Side-chain edits at the interface of a nanobody with a Borreliaceae cytosolic protein

An exposed methionine, with a second methionine beside it, marks a mostly helical, lysine-rich site on the target, a cytosolic protein from Borreliaceae. The binder is a nanobody (VHH). All structures and outcomes described here come from computation, not from experiment.

Target sequence: MRQEKTSKMPFNKVVDRRLKVFWVIQKLQHNYFKNKKKYSLKNVVMMVNSILEKKGFKTVTKRTIQSDIKNFEEIGLLKTNFNPLGKNNGSFTYYIINKTLEKIANKAISKTYFIQKKKT

Starting binder sequence: EVQLVESGGGLVQAGGSLRLSCAASGFTSSIDLATWYRQAPGKEREWVAAIFDNGITDYADSVKGRFTISRDNSKNTVYLQMNSLKPEDTAVYYCNVRQDDGDDDQERYWGQGTQVTVSS

A model of the two together, with the target as the first chain:
Amino acid sequence: MRQEKTSKMPFNKVVDRRLKVFWVIQKLQHNYFKNKKKYSLKNVVMMVNSILEKKGFKTVTKRTIQSDIKNFEEIGLLKTNFNPLGKNNGSFTYYIINKTLEKIANKAISKTYFIQKKKT
Amino acid sequence: EVQLVESGGGLVQAGGSLRLSCAASGFTSSIDLATWYRQAPGKEREWVAAIFDNGITDYADSVKGRFTISRDNSKNTVYLQMNSLKPEDTAVYYCNVRQDDGDDDQERYWGQGTQVTVSS
Repeated sequence: MRQEKTSKMPFNKVVDRRLKVFWVIQKLQHNYFKNKKKYSLKNVVMMVNSILEKKGFKTVTKRTIQSDIKNFEEIGLLKTNFNPLGKNNGSFTYYIINKTLEKIANKAISKTYFIQKKKT
Repeated sequence: EVQLVESGGGLVQAGGSLRLSCAASGFTSSIDLATWYRQAPGKEREWVAAIFDNGITDYADSVKGRFTISRDNSKNTVYLQMNSLKPEDTAVYYCNVRQDDGDDDQERYWGQGTQVTVSS
């Protein structure tokens, strides 16, 4: 995976997964704005793992995806705003996305989103 | 008792259409995620299409534009409309349903499968 023949970045499993996590967050927020469908961390986890399965990768734990989101907060890509509805009653999480960094993330997503790995 | 019953499989000529159904019974709440998989003899199970409780759908590249996943929540039934069928679509098709049981864990249920055979 490292040392492509050109100046392309080597494949990084963690970076690839994190781009999928961010893409899912964007999709869920769009659905909220368009269709008023609230979402929570459960939806992020389910959708990310569905995409991982689609692309032939093993699924990951809720804790792994929480770590990905924490990384986004640390680098300033997003902030988390929790709605106090309680998880058992359809909790809602709102992410405030940095628009400048989002543009950079979107370019990375378009370059790597189609990478396919066979499941074992 | 939770049960999933797939139906709608059969023998069809290339270019033809079939509609698969996955009827879910015994669930106490709505389906969070439904996924169709397929498995041809001697091959690994392949992810085909998914529909989430928020209406978002996703498809494997090999079926995009030809297959449509949908759901009827009043009947707890998930459908896979398969158009422009090709011999490589020949497989046993499995419905998988995931449901949040009020914990962070997700329960998964499988049907017994329905055979789809596409003759050239």

Residues are numbered sequentially along each chain, not by an antibody convention. In the starting model, the binder's CDR2 lays F52 against target M47 and S50, and I56 against target K27, N31 and M47. Framework residues Y37 and W47 meet target E53, D32 of CDR1 rests on target M46, and the acidic CDR3 reaches target K42 and K62. Each variant is made from the best design so far and compared with it.

Applied to the starting design, D58M is predicted to favor binding. The CDR2 aspartate forms a salt bridge with target K54, whereas the methionine lies against target M47 and I51. Covering these nonpolar side chains is probably worth more than an exposed ion pair. Elsewhere, binder L33 reaches target M46 and binder D53 gains a hydrogen bond to target N43, while binder D100 loses its salt bridge to target K42. D58M is carried forward.

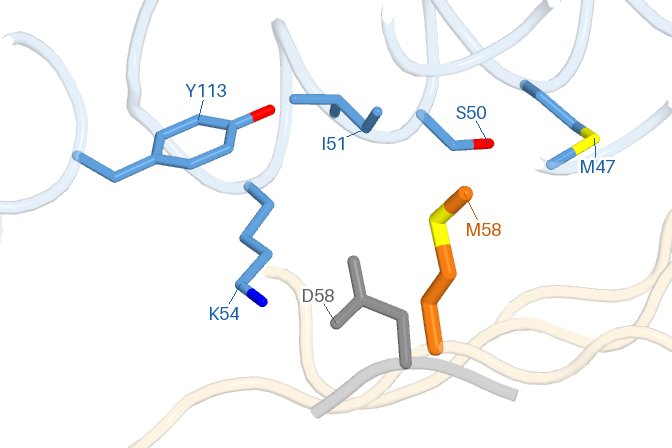
D58M, with the old side chain in gray, the new one in orange, and target residues including M47, I51 and K54 in blue. Each close-up shows one of several predicted models, with close polar atoms joined by dashes; some don't hold up in repeat predictions, and the text doesn't count them.

F52Y is predicted to be strongly detrimental to binding the target. The phenylalanine sits against target M46, M47 and S50, and with tyrosine the binder can no longer be placed reliably. The added hydroxyl may find neither room nor a partner on this largely nonpolar surface. F52 stays.

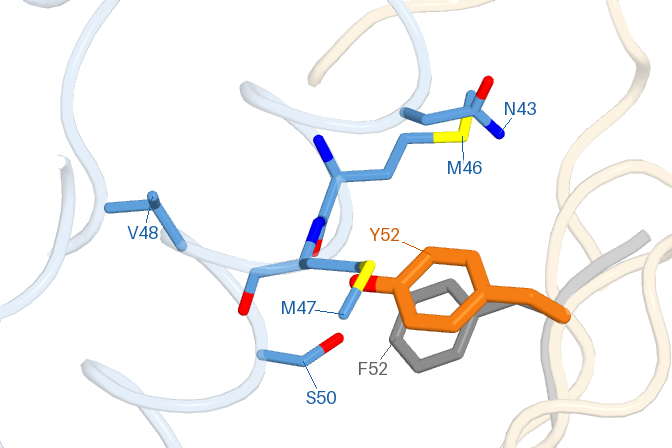
F52Y laid onto the earlier design's pose, near target M46, M47 and S50.

With L33Q, modelled binding rises. The CDR1 leucine only touches target M46, while glutamine keeps that contact and adds a hydrogen bond to target S50. Its methylenes appear to suit the methionine and its amide the neighboring hydroxyl. Binder D100 also gains a salt bridge to target K62. L33Q joins D58M in the best design so far.

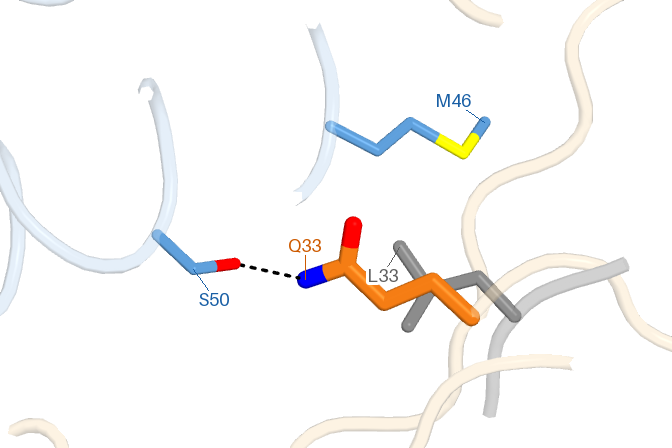
L33Q beside target M46 and S50.

D32I/F52L/D100E strongly disfavors predicted binding. Before the edits, binder D32 pairs with target K42, F52 covers target M46 and M47, and D100 pairs with target K62. The variant has no dependable bound arrangement, so the lost charge, the lost ring and the longer acid cannot be judged separately. None of the edits is kept.

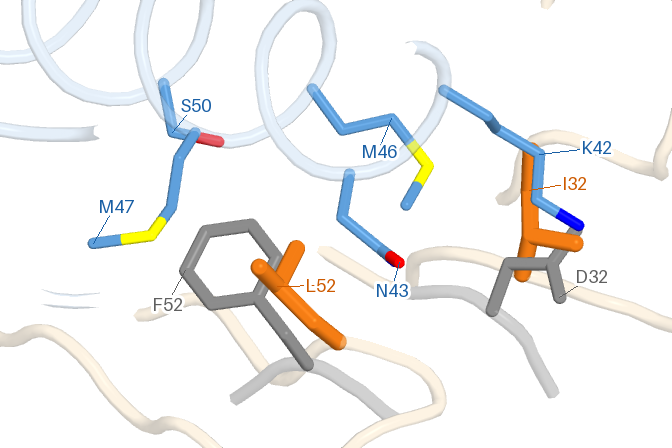
F52L and D32I with target K42, M46, M47 and S50.

R108K is expected to be very harmful to binding. The CDR3 arginine only grazes target T59, and the lysine makes no lasting contact. The salt bridge from binder D100 to target K62 disappears, which may reflect a change in the loop, but the contacts do not explain so large an effect. R108 is retained.

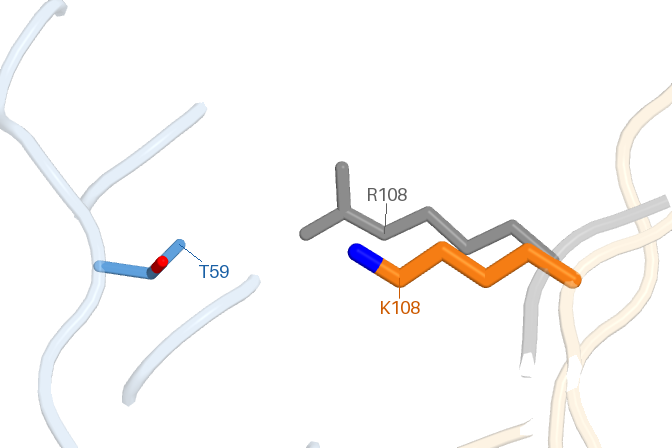
R108K near target T59.

Given F52L/I56M/Q106M, computed binding drops sharply. In CDR2, L52 keeps target M46 and M47 but leaves S50, M56 keeps target M47 but leaves N31, and N54 loses its backbone hydrogen bond to target N31. In CDR3, M106 spreads over target K42, V45 and M46, and D104 gains a backbone hydrogen bond with target K62. The gains in CDR3 seem unable to repay the losses in CDR2, although no edit is isolated. The variant is set aside.

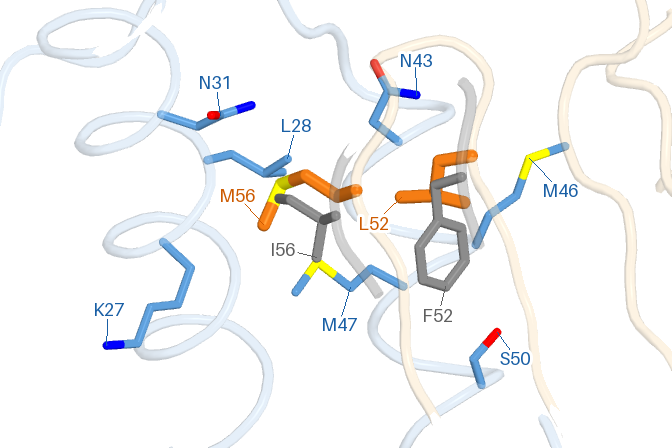
I56M and F52L with target N31, M46, M47 and S50.

Applied to the best design so far, I56D/M58T/D100N is predicted to disfavor binding heavily. Binder I56 and M58 both lie on target M47, and D100 supplies a charge opposite target K62. No reliable complex emerges after the edits. An acid beside the nonpolar patch, a shorter side chain over it and a neutralized CDR3 residue could each contribute, and all are discarded.

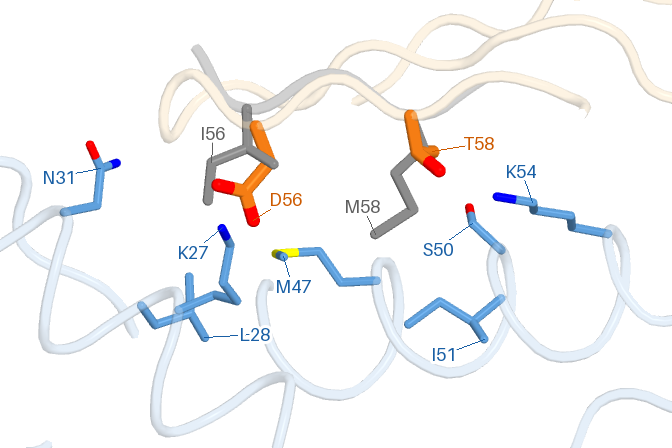
I56D and M58T laid onto the earlier design's pose, near target N31, M47 and I51.

D101L is predicted to be detrimental to binding. Neither residue holds a contact with the target from this CDR3 position. Its neighbors change, however: binder D100 gives up its salt bridge to target K62 and touches target M46, which binder Q106 leaves. The effect is probably indirect, through the shape of the loop, and D101 stays.

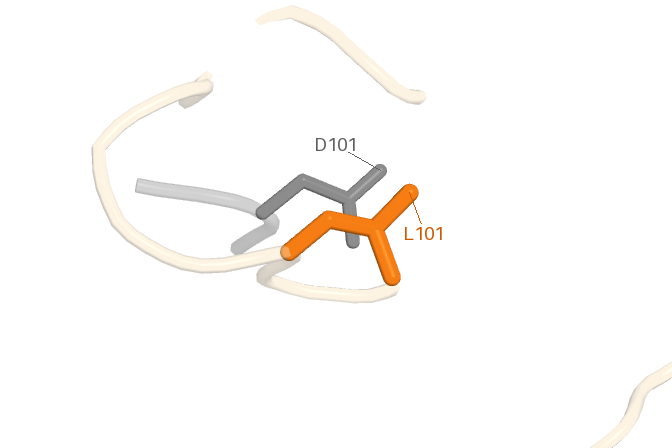
D101L, with no target residue close enough to be drawn.

With Y59F/R98I/R108N, modelled binding falls steeply. Binder position 59 keeps its hydrogen bond to target K54, as expected of a bond made by the backbone. I98 replaces a salt bridge to target E53 with a glancing contact on target M46, and N108 has no stable partner. The link from binder D100 to target K62 is also lost. The contact changes point toward CDR3 without singling out an edit, and the variant is dropped.

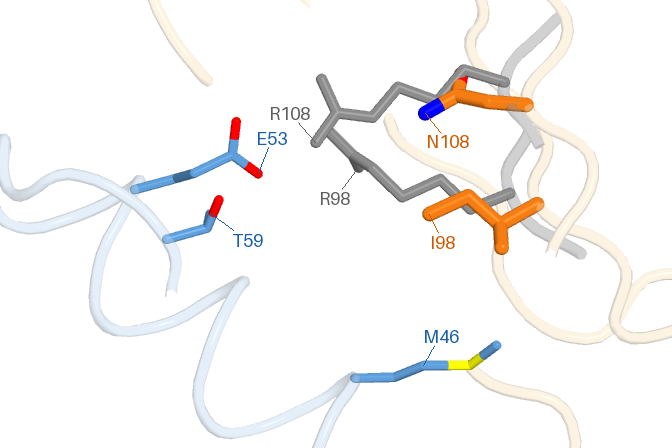
R98I and R108N with target M46, E53 and T59.

Q99I disfavors binding in the prediction. The CDR3 glutamine just brushes target M46, whereas isoleucine holds no contact and the binder shifts on the target. Salt bridges from binder D53 to target K42 and from binder R98 to target E53 break, while binder D100 pairs with K42 instead. Q99 may therefore help to position other residues, and it is kept.

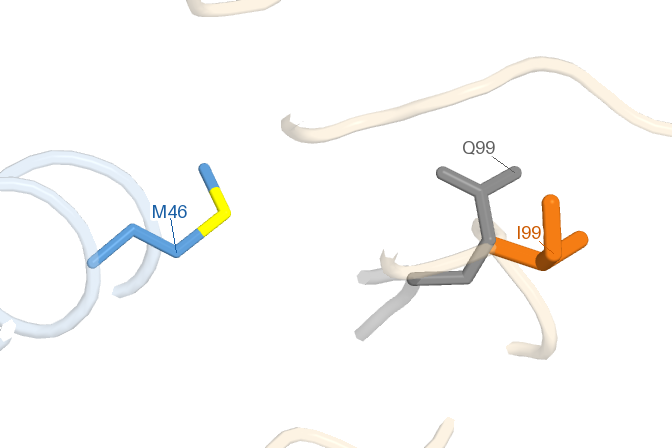
Q99I near target M46.

D100H is expected to be unfavorable for binding. The aspartate lies against target K42 and pairs with target K62. Histidine moves onto target M46, and binder Q106 loses its contact there. A mostly neutral ring is probably a poor substitute for an acid between lysines, so D100 remains.

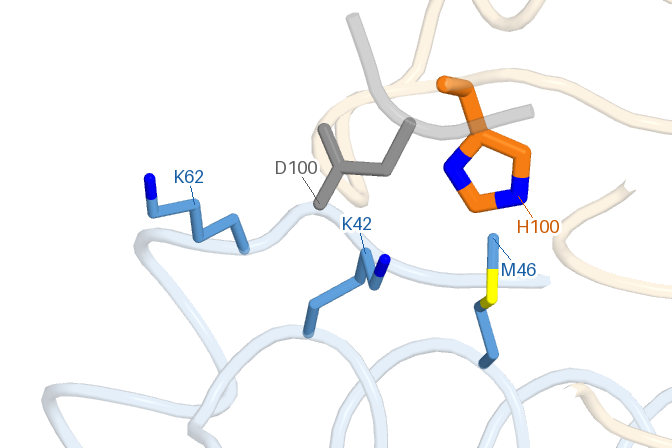
D100H with target K42, M46 and K62.

Given A50P/F52Y/D53R, predicted binding drops greatly. Binder A50 lightly touches target S50, F52 covers the target methionines, and D53 bonds to target K42 and N43. The variant cannot be placed with confidence, as with F52Y alone. Proline may also strain the backbone, and arginine may repel target K42, but neither effect is isolated. The edits are not adopted.

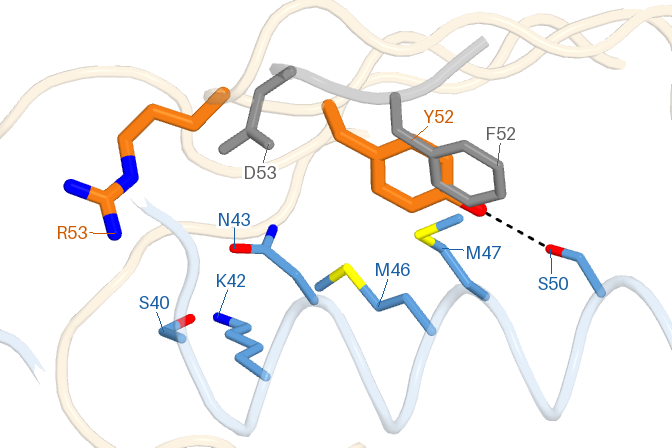
F52Y and D53R with target K42, N43, M46 and M47.

F52H is computed to disfavor binding. Histidine still meets target M46 and M47 and makes a hydrogen bond to target S50, and binder D104 gains contacts with target T61 and K62. Binder N54, however, loses its backbone bond to target N31. Despite the new bonds, the smaller, more polar ring probably matches the methionines less well than phenylalanine, which is retained.

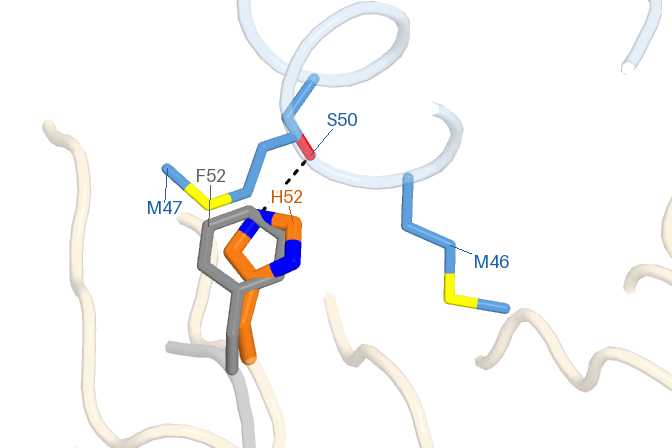
F52H beside target M46, M47 and S50.

N54I/R98K/D105T is predicted to be beneficial for binding the target. In CDR2, I54 preserves the backbone hydrogen bond to target N31 and adds packing against target L28, K37 and N43. In CDR3, K98 trades the salt bridge to target E53 for faint contacts, and position 105 remains without a partner. Binder D104 gains a hydrogen bond to the backbone of target R63, while F52 leaves target S50. The packing of I54 is a plausible source of the gain, but the credit belongs to the set, and all three edits are carried forward.

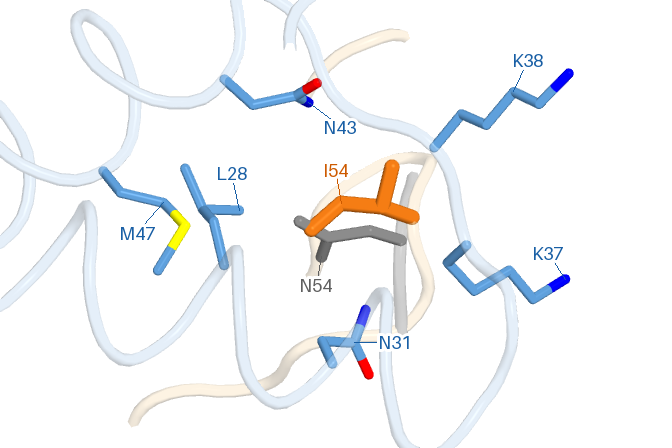
N54I with target L28, N31, K37 and N43.

With Q99S, computed binding declines. Serine, like glutamine, only skims target M46, but binder D100 loses its salt bridge to target K62, and D104 loses its salt bridge and hydrogen bond to target R63. As with Q99I, the losses appear at other residues, which suggests a supporting role for the glutamine. Q99 stays.

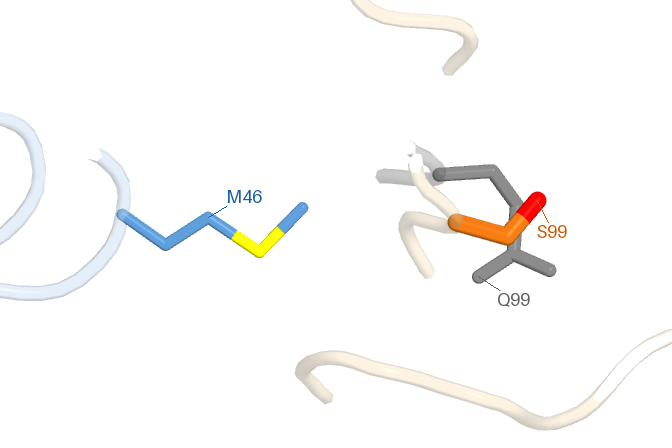
Q99S near target M46.

Applied to the best design so far, F52V/D103T/R108N is predicted to disfavor binding. V52 leaves target M46 and scarcely reaches M47, binder I54 loses its bond to target N31, and M58 comes off target I51. T103 gains a backbone hydrogen bond to target K62, and position 108 has no stable contact either way. Poorer coverage of the nonpolar patch would fit the other variants at position 52, although the edits are not separated here. None is kept.

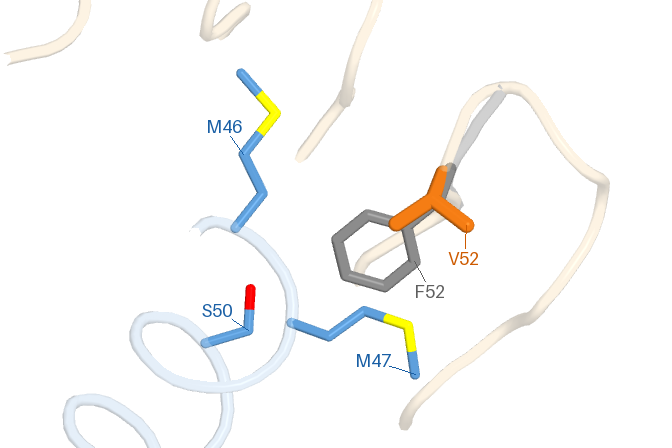
F52V with target M46, M47 and S50.

K98Y is expected to be detrimental to binding. The lysine lightly touches target M46 and E53, and tyrosine settles more fully on M46. Binder D104, however, loses its salt bridge and hydrogen bond to target R63. The bulky ring may gain its contact at the expense of the arrangement of CDR3, and K98 is retained.

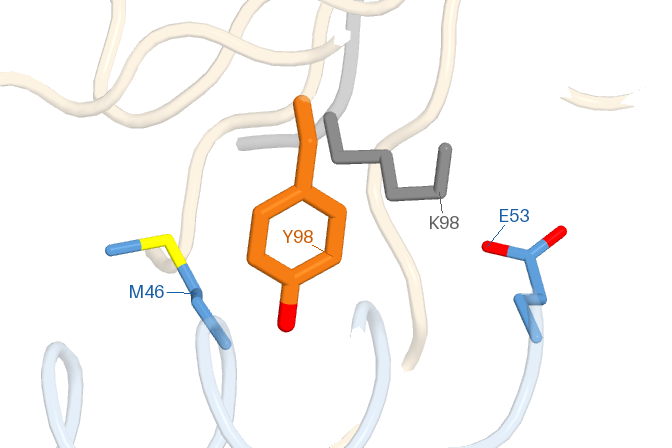
K98Y with target M46 and E53.

Given I54K, modelled binding drops sharply. Lysine keeps the contacts with target N31 and N43 and adds a hydrogen bond to the backbone of target K38, but it abandons target L28 and K37. Binder D100 also switches from target K62 to K42, and D104 loses its hydrogen bond to target R63. Lost nonpolar packing and a positive charge among target lysines are likely causes. I54 stays.

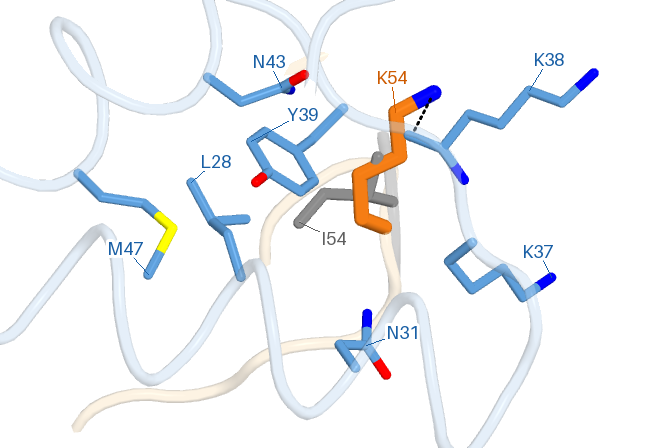
I54K with target L28, N31, K37, K38 and N43.

The best design overall carries L33Q/N54I/D58M/R98K/D105T. It is predicted to bind far better than the starting design, and its interface is modelled with confidence.

Final binder sequence: EVQLVESGGGLVQAGGSLRLSCAASGFTSSIDQATWYRQAPGKEREWVAAIFDIGITMYADSVKGRFTISRDNSKNTVYLQMNSLKPEDTAVYYCNVKQDDGDDTQERYWGQGTQVTVSS

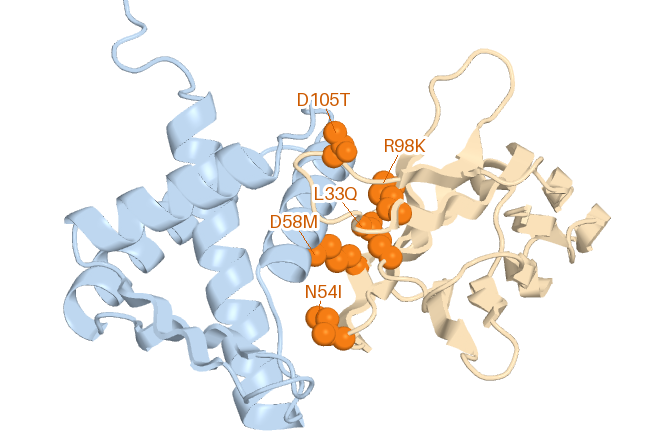
The whole final complex, with the target in pale blue, the binder in pale orange and the side chains that differ from the start as orange spheres.

The predictions favor a binder that covers the target's nonpolar patch with CDR2: phenylalanine at 52 on target M46 and M47, isoleucine at 56 on M47, methionine at 58 on M47 and I51, and isoleucine at 54 toward L28. Around this core they favor matched polar groups, with binder Q33 bonding to target S50 and framework Y37 to target E53, beside W47. Backbone hydrogen bonds from binder positions 54 and 59 reach target N31 and K54, respectively. The target's basic rim is best met by acids, with binder D32 and D53 at K42, D100 at K62 and D104 at R63.

The predictions argue against replacing binder F52, since every variant with a more polar or smaller side chain there fares worse, and against putting lysine at 54 or removing the acid at 100. They also favor leaving binder Q99, D101 and R108 alone, although these hardly touch the target, probably because they help to position the residues that do. Extra CDR3 packing on target M46 brings no predicted benefit in these variants, where it comes with the loss of polar contacts elsewhere.